# Designing a minibinder for a WGR domain-containing protein

The target is a WGR domain-containing protein from a marine sediment metagenome.

Target sequence: MPKEKMLWSCNGLNSVRSSKLREFRILEWNTFDGNHYRLEGMFNKNESFEFGIFNTQEEAKAYLIGIHQIIEGSK

Starting binder sequence: SNFKPKSLADFFVIFLELLQALQDAKSKKEADKYFKELMELIGQAPKFTKNKNIKRNLKSMTTAAFKAALKRLD

Structure prediction before any mutation:
């Protein structure tokens, strides 16, 4: 059903079953080279699955929207 | 062939749905069809993002999924 989808990291190297994730987060960090945005799904408070690292918040949000559509499954 | 994403989010939705279809393909012919559709879609990535790593990563992901599908279907 929709909750039991396989979700893929943006680089294609890792996948996770959607039912294993409790929430999604976008973390920002800044370096002298620019801002970076990590989209992750949380297994629990301490462990996460990395979906990707993006150059803009908009890119990370777009990927998350894609993930949400896959989880819903019907569309 | 007629995928016309309206936004980056729409692009990723279509991509992930096609990738799932490739992974679930039941024949080499079906896998080849989805691979070609994915590569055509990936070619549109510059319309929605200047991030060259996205296009590169999606190509790598699609190629790996295609190789795995062909091996599974042998």
């Amino acid at each position: 059903m929709p909750k039991e989808k396989m979700l893929w990291s943006c680089n294609g190297l890792n996948s996770v079953r959607s039912s294993k994730l409790r929430e999604f987060r976008i973390l920002e960090w800044n370096t002298f080279d620019g801002n970076h945005y990590r989209l992750e799904g949380m297994f629990n408070k301490n462990e996460s699955f990395e979906f990707g690292i993006f150059n803009t918040q908009e890119e990370a949000k777009a990927y998350l929207i894609g993930i949400h559509q896959i989880i819903e499954g019907s569309k | 062939s007629n995928f016309k994403p309206k936004s980056l989010a729409d692009f990723f939705v279509i991509f992930l749905e096609l990738l799932q279809a490739l992974q679930d393909a039941k024949s080499k012919k079906e896998a080849d069809k989805y691979f070609k559709e994915l590569m055509e879609l990936i070619g549109q990535a510059p319309k929605f993002t200047k991030n060259k790593n996205i296009k590169r990563n999606l190509k790598s992901m699609t190629t790996a999924a295609f190789k795995a599908a062909l091996k599974r279907l042998d």

Every structure here is a prediction, and every binding outcome is inferred from those structures rather than measured.

## Step 1: Glutamate 17 to alanine

The binder's Glu17 sits in helix 1, with unknown partners because the starting design cannot be placed reliably on the target. Does predicted binding get worse or better with alanine there?

Most likely neither, so the starting design stays. Ala17 only grazes target Ile70, probably too little to anchor the binder.

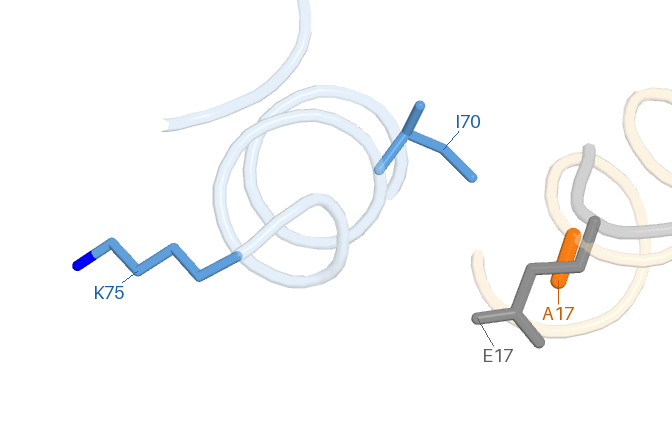
Glutamate 17 to alanine near target Ile70 and Lys75, with the old side chain gray, the new one orange and target residues blue. Here and below, any dashes link polar atoms that lie close in one sampled model; the description keeps to bonds found in a majority of the models.

## Step 2: Leucine 16 to valine and leucine 19 to lysine

Both leucines lie in the binder's helix 1, their contacts unresolved. Which is predicted to bind more tightly, this variant or the best design so far?

The best design so far. The variant finds no dependable position. Valine suits helices less than leucine, and lysine adds charge at a hydrophobic position, so either could be responsible.

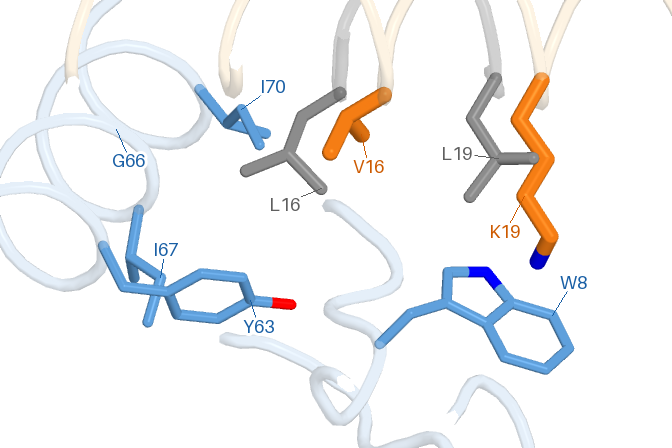
Leucine 16 to valine and leucine 19 to lysine, with target Trp8, Tyr63 and Ile70.

## Step 3: Glutamine 23 to asparagine

The binder's Gln23, in helix 1, has no established partner. Does shortening it improve predicted binding, or is it a liability?

Neither; it looks neutral and is dropped. The placement stays uncertain, and keeping the amide group may simply change little.

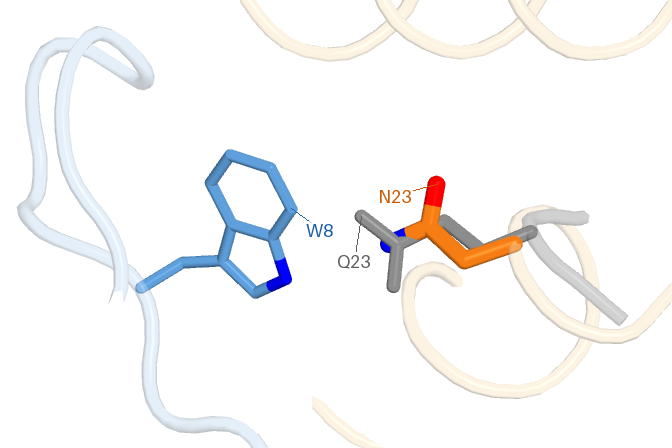
Glutamine 23 to asparagine, with target Trp8.

## Step 4: Alanine 9 to leucine and phenylalanine 12 to leucine

These binder residues sit about a turn apart in helix 1, with unknown contacts. Is binding expected to get worse or better with both as leucine?

Worse, most likely, and the pair is set aside. Without a trustworthy complex, nothing shows whether the added bulk or the lost ring matters.

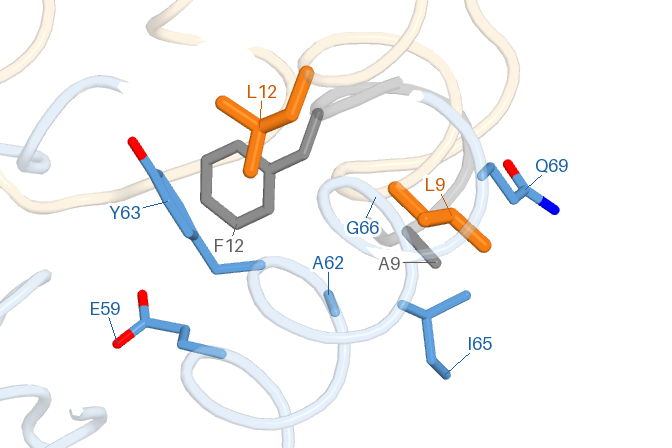
Alanine 9 and phenylalanine 12 to leucine, with target Ala62, Tyr63 and Ile65.

## Step 5: Leucine 19 to phenylalanine and methionine 61 to phenylalanine

Aromatic rings replace two binder residues of unknown contacts, in helices 1 and 3 respectively. Compare this variant with the best design so far: which has the tighter predicted binding?

The best design so far does. The variant's position remains unclear. A rigid ring may fit poorly at either site, but this step cannot say which.

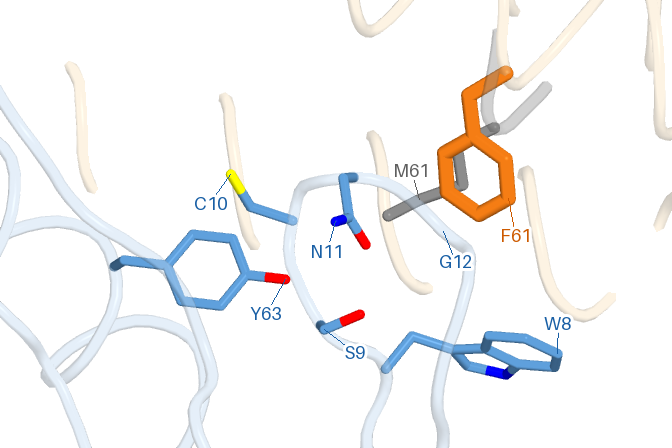
Methionine 61 to phenylalanine, with target Trp8 through Gly12 and Tyr63.

## Step 6: Leucine 58 to aspartate and methionine 61 to proline

Both residues belong to the binder's helix 3, and neither has assignable contacts. Does the pair of mutations improve predicted binding, or is it a liability?

It's a predicted liability and is discarded. No reliable complex emerges. Proline breaks helical hydrogen bonding and aspartate is a poor helix former, so either might unsettle helix 3.

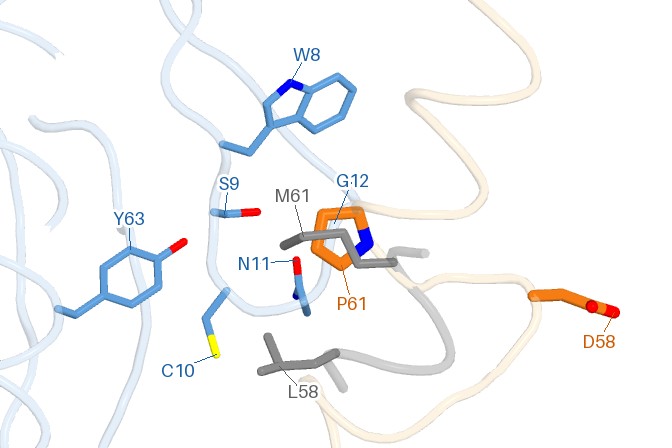
Leucine 58 to aspartate and methionine 61 to proline, with target Trp8 through Gly12 and Tyr63.

## Step 7: Alanine 9 to isoleucine and glutamate 17 to valine

Two positions in the binder's helix 1, still without known partners, become more hydrophobic. Does modelled binding get worse or better?

Most likely neither, and the starting design remains. The extra hydrophobic surface seems insufficient to settle the binder in one place.

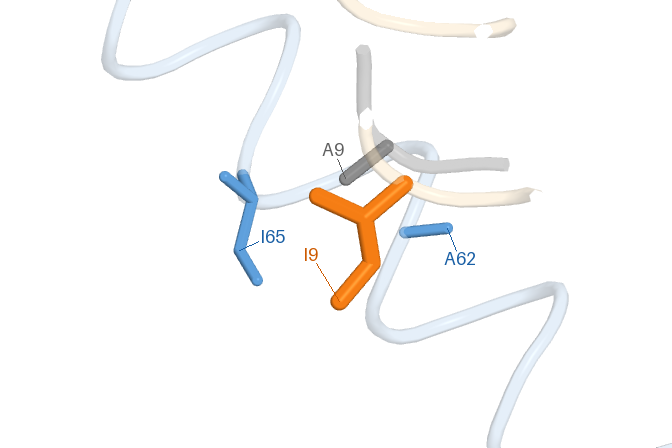
Alanine 9 to isoleucine, with target Ala62 and Ile65.

## Step 8: Leucine 16 to isoleucine

The binder's Leu16, its contacts undetermined, gives way to an isomer. Which is expected to bind more tightly, this variant or the best design so far?

The best design so far. There are no dependable contacts to explain it, but isoleucine, like valine in step 2, branches beside the backbone and may fit this helical position poorly.

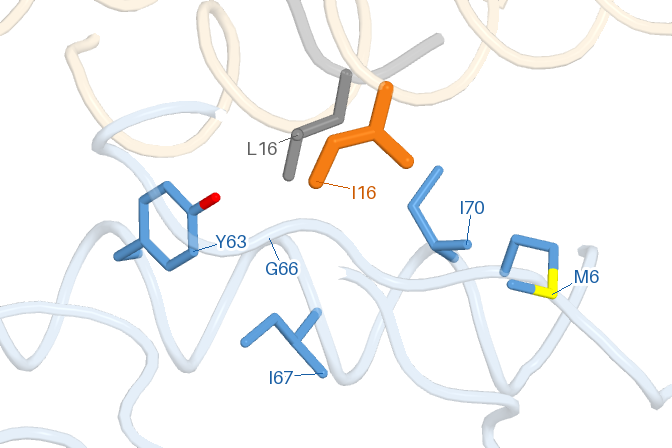
Leucine 16 to isoleucine, with target Tyr63, Gly66, Ile67 and Ile70.

## Step 9: Threonine 49 to aspartate

Thr49 lies in a binder loop, with no partner established. Does a negative charge there improve predicted binding, or is it a liability?

It's a liability in the prediction, so threonine stays. The variant cannot be placed with confidence, leaving repulsion from an acidic target residue as only a guess.

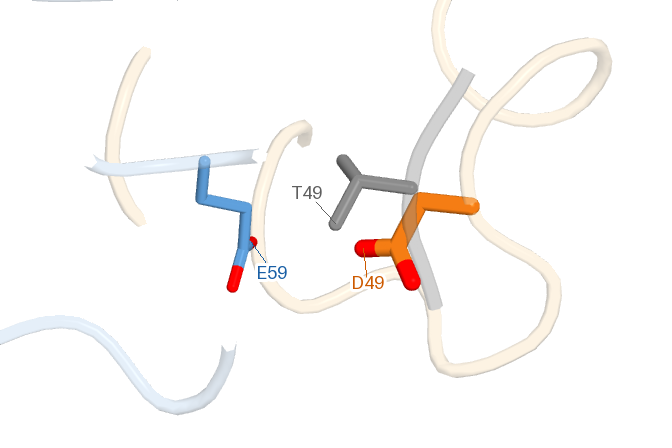
Threonine 49 to aspartate, with target Glu59.

## Step 10: Alanine 9 to isoleucine

The binder's Ala9, whose contacts remain unknown, now changes alone. Does predicted binding get worse or better?

Most likely neither, and alanine stays. As in step 7, the larger side chain leaves the binder's position unresolved.

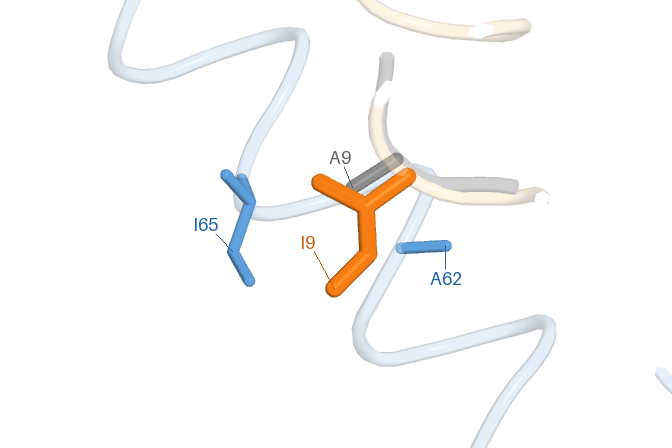
Alanine 9 to isoleucine, beside target Ala62 and Ile65.

## Step 11: Leucine 16 to phenylalanine and methionine 61 to glutamine

The binder gains a ring in helix 1 and an amide in helix 3, replacing residues with undefined contacts. Which is predicted to bind more tightly, this variant or the best design so far?

The variant, and both mutations carry forward. Phe16 rests against target Tyr63, Gly66 and Ile70, where glycine's lack of a side chain probably leaves room on the helix. Gln61 meets target Trp8 and Gly12 and hydrogen bonds to the backbone of target Cys10. An amide suits exposed loop backbone, but this step cannot credit either mutation alone.

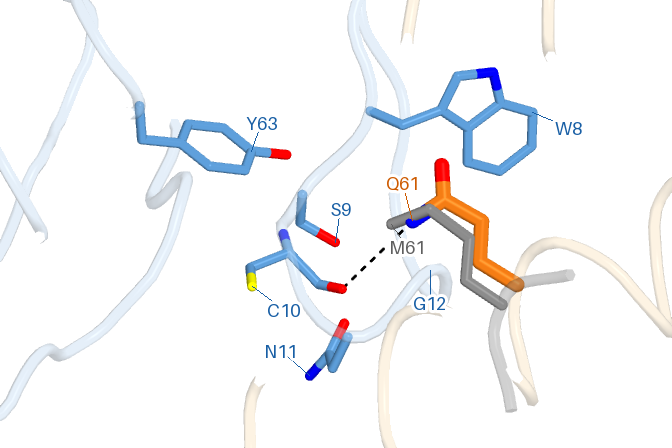
Methionine 61 to glutamine, with target Trp8 through Gly12 and Tyr63.

## Step 12: Leucine 19 to methionine

In helix 1, the binder's Leu19 only brushes Trp8 on a target strand. Does methionine improve predicted binding, or is it a liability?

It improves predicted binding greatly and is kept. Met19 packs against target Trp8, and the binder's Ala65 now does too. Methionine's longer, flexible chain probably follows the indole ring more closely, letting both helices settle around it.

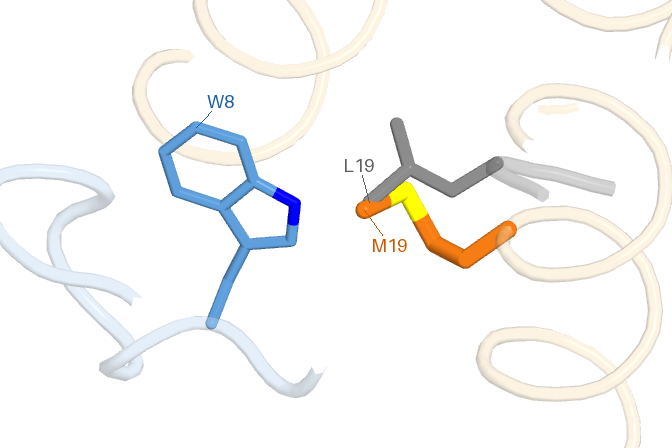
Leucine 19 to methionine, with target Trp8.

## Step 13: Glutamate 17 to valine

The binder's Glu17 now lies against target Lys75 and forms a salt bridge with it. Is binding expected to get worse or better with valine?

Much worse, most likely, so glutamate stays. Val17 holds no lasting target contact. The binder's Met19 and Ala64 also leave target Trp8, and its Gln61 loses a hydrogen bond to target Tyr63. The salt bridge may steady the whole interface. Replacing Glu17 looks neutral in steps 1 and 7, perhaps because the starting design has no settled interface to lose.

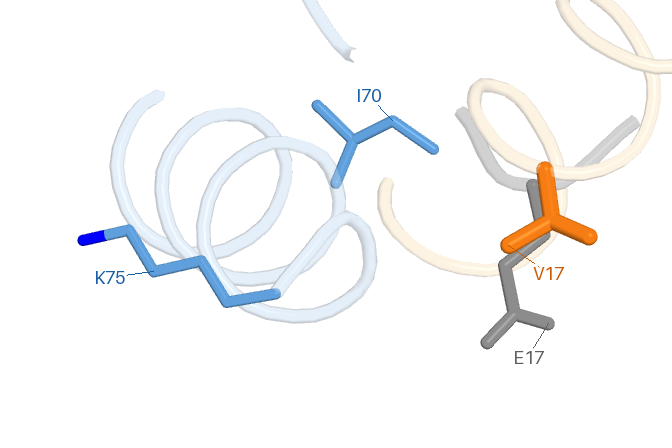
Glutamate 17 to valine, with target Ile70 and Lys75.

## Step 14: Phenylalanine 16 to aspartate

The binder's Phe16 covers target Tyr63, Gly66, Ile67 and Ile70. Which has the tighter predicted binding, the aspartate variant or the best design so far?

The best design so far, by a wide margin. The variant no longer docks reliably, probably because a short, charged side chain is costly to bury against this hydrophobic patch.

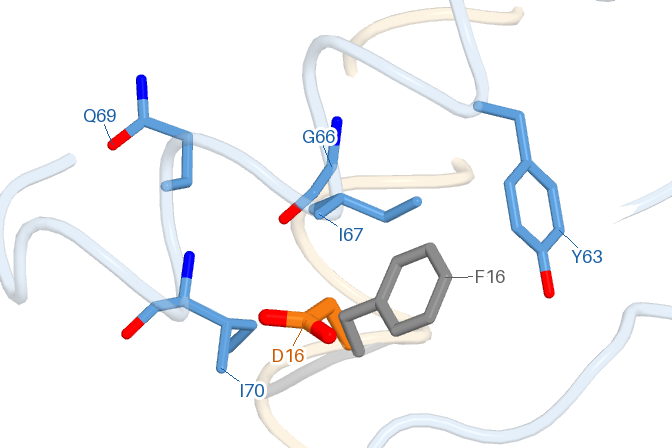
Phenylalanine 16 to aspartate, overlaid on the earlier design's pose, with target Tyr63, Gly66, Ile67 and Ile70.

## Step 15: Asparagine 57 to threonine

From helix 3, the binder's Asn57 touches target loop residues Cys10 and Asn11. Does threonine improve predicted binding, or is it a liability?

It's a large predicted liability and is dropped. The binder's position becomes uncertain. Threonine's branching may crowd the loop or strain the helix, though no contacts confirm this.

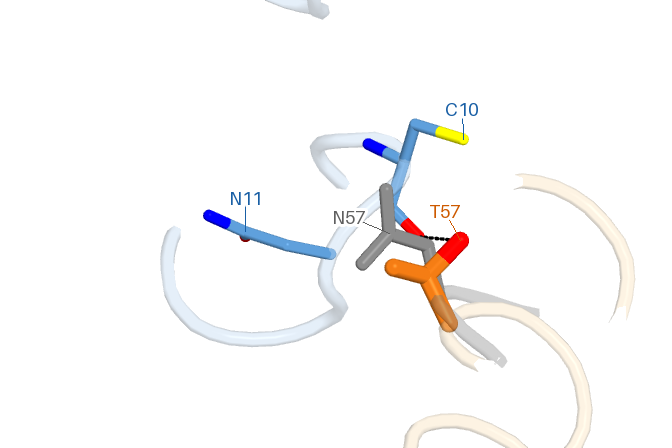
Asparagine 57 to threonine, with target Cys10 and Asn11.

## Step 16: Alanine 65 to asparagine

The binder's Ala65, in helix 3, sits against target Trp8. Does modelled binding get worse or better with asparagine?

Much worse, most likely, and alanine stays. Asn65 hardly meets target Trp8, and the binder's Met19 and Ala64 lose that ring too. The larger, polar side chain probably disrupts a close fit that a methyl group allows.

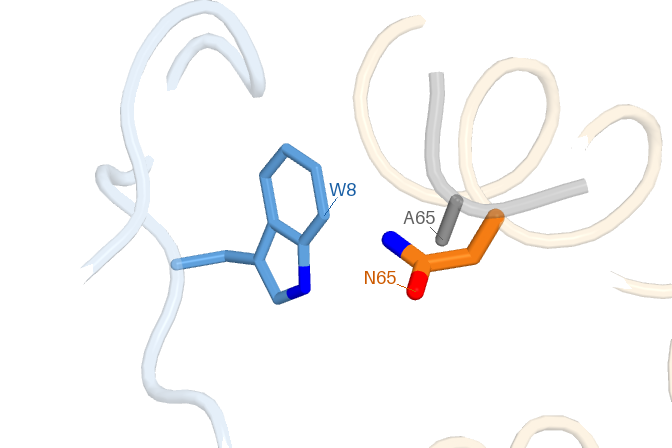
Alanine 65 to asparagine, with target Trp8.

## Step 17: Phenylalanine 3 to tyrosine and alanine 9 to threonine

The binder's Phe3 lies in a loop without consistent target contact, while its Ala9 touches target Ala62 and Ile65. Which is expected to bind more tightly, this variant or the best design so far?

Neither; they look equivalent, and the pair is not kept. Tyr3 remains unengaged, and Thr9 retains only target Ile65. Position 9 seems tolerant, consistent with steps 7 and 10.

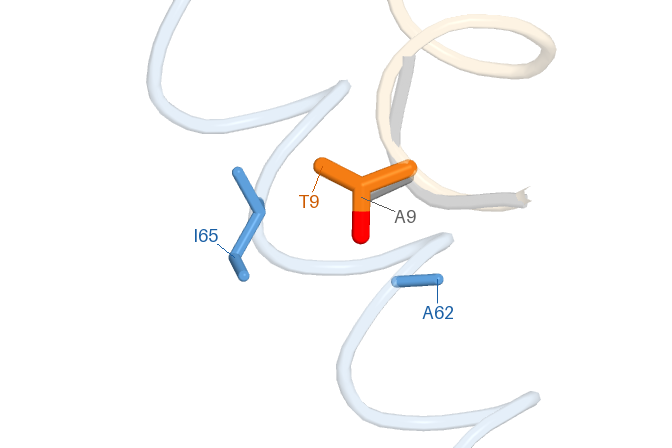
Alanine 9 to threonine, with target Ala62 and Ile65.

## Step 18: Isoleucine 54 to lysine

The binder's Ile54, in helix 3, nestles against target Phe54 and Glu59. Does lysine improve predicted binding, or is it a liability?

It's a severe predicted liability, so isoleucine stays. No dependable complex remains. Although lysine could in principle pair with target Glu59, losing hydrophobic packing on target Phe54 probably costs more.

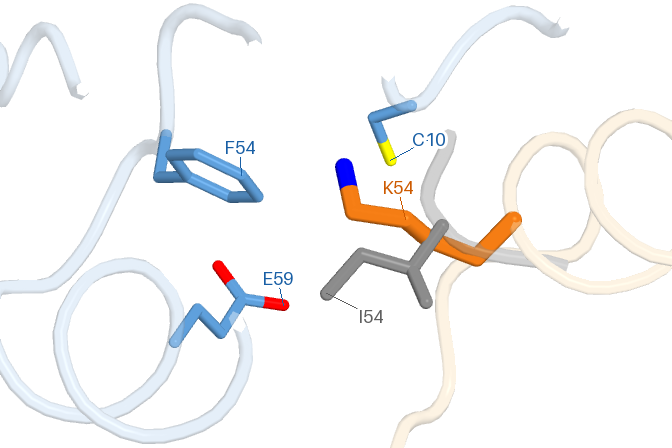
Isoleucine 54 to lysine, with target Cys10, Phe54 and Glu59.

## Step 19: Phenylalanine 16 to leucine

The binder's Phe16, lying across target Tyr63, Gly66, Ile67 and Ile70, returns to its starting identity. Does predicted binding get worse or better?

Most likely neither, and phenylalanine stays. Leu16 keeps all those partners except Tyr63. The binder's Gln23 gains a hydrogen bond to target Trp8, while its Asn51 and Ala64 reach target Asn55 and Gly12 respectively. Its Asn57 loses target Asn11, and its Gln61 loses hydrogen bonds to the backbone of target Ser9 and Cys10.

These shifts may offset one another. The ring appears dispensable, hinting that Gln61 matters more in step 11, although Met19 is now present too.

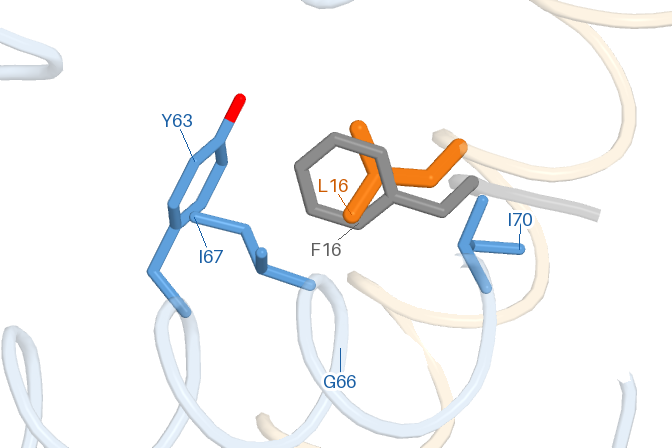
Phenylalanine 16 to leucine, with target Tyr63, Gly66, Ile67 and Ile70.

## What this target wants from a binder

The best design overall comes from step 12 and is predicted to bind far better than the start. It carries leucine 16 to phenylalanine, leucine 19 to methionine and methionine 61 to glutamine.

Final binder sequence: SNFKPKSLADFFVIFFELMQALQDAKSKKEADKYFKELMELIGQAPKFTKNKNIKRNLKSQTTAAFKAALKRLD

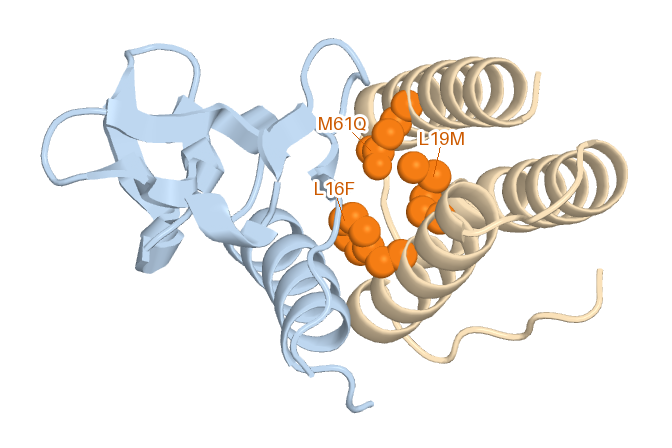
The whole final complex, with the target pale blue, the binder pale orange and side chains that differ from the start as orange spheres.

The predictions favor close packing around target Trp8, supplied by the binder's flexible Met19, its Gln61 and its small Ala64 and Ala65. The amide of Gln61 also hydrogen bonds to target Tyr63 and the backbone of target Ser9 and Cys10, while the binder's Asn57 rests on the same loop.

Along the target helix, they favor phenylalanine or leucine at binder position 16, over target Gly66, Ile67 and Ile70. The binder's Leu8, Ala9, Phe12 and Val13 extend this hydrophobic face, and its Ile54 covers target Phe54.

Polar contacts complete the modelled interface. The binder's Glu17 pairs with target Lys75, its Thr49 and Asn51 hydrogen bond to target Glu59, and its Gln23 bonds to the backbone of target Met6.

In the binder, the predictions argue against aspartate or isoleucine at 16, aspartate at 49, lysine at 54, threonine at 57 and asparagine at 65. Once the interface has formed, they also favor keeping the negative charge at 17.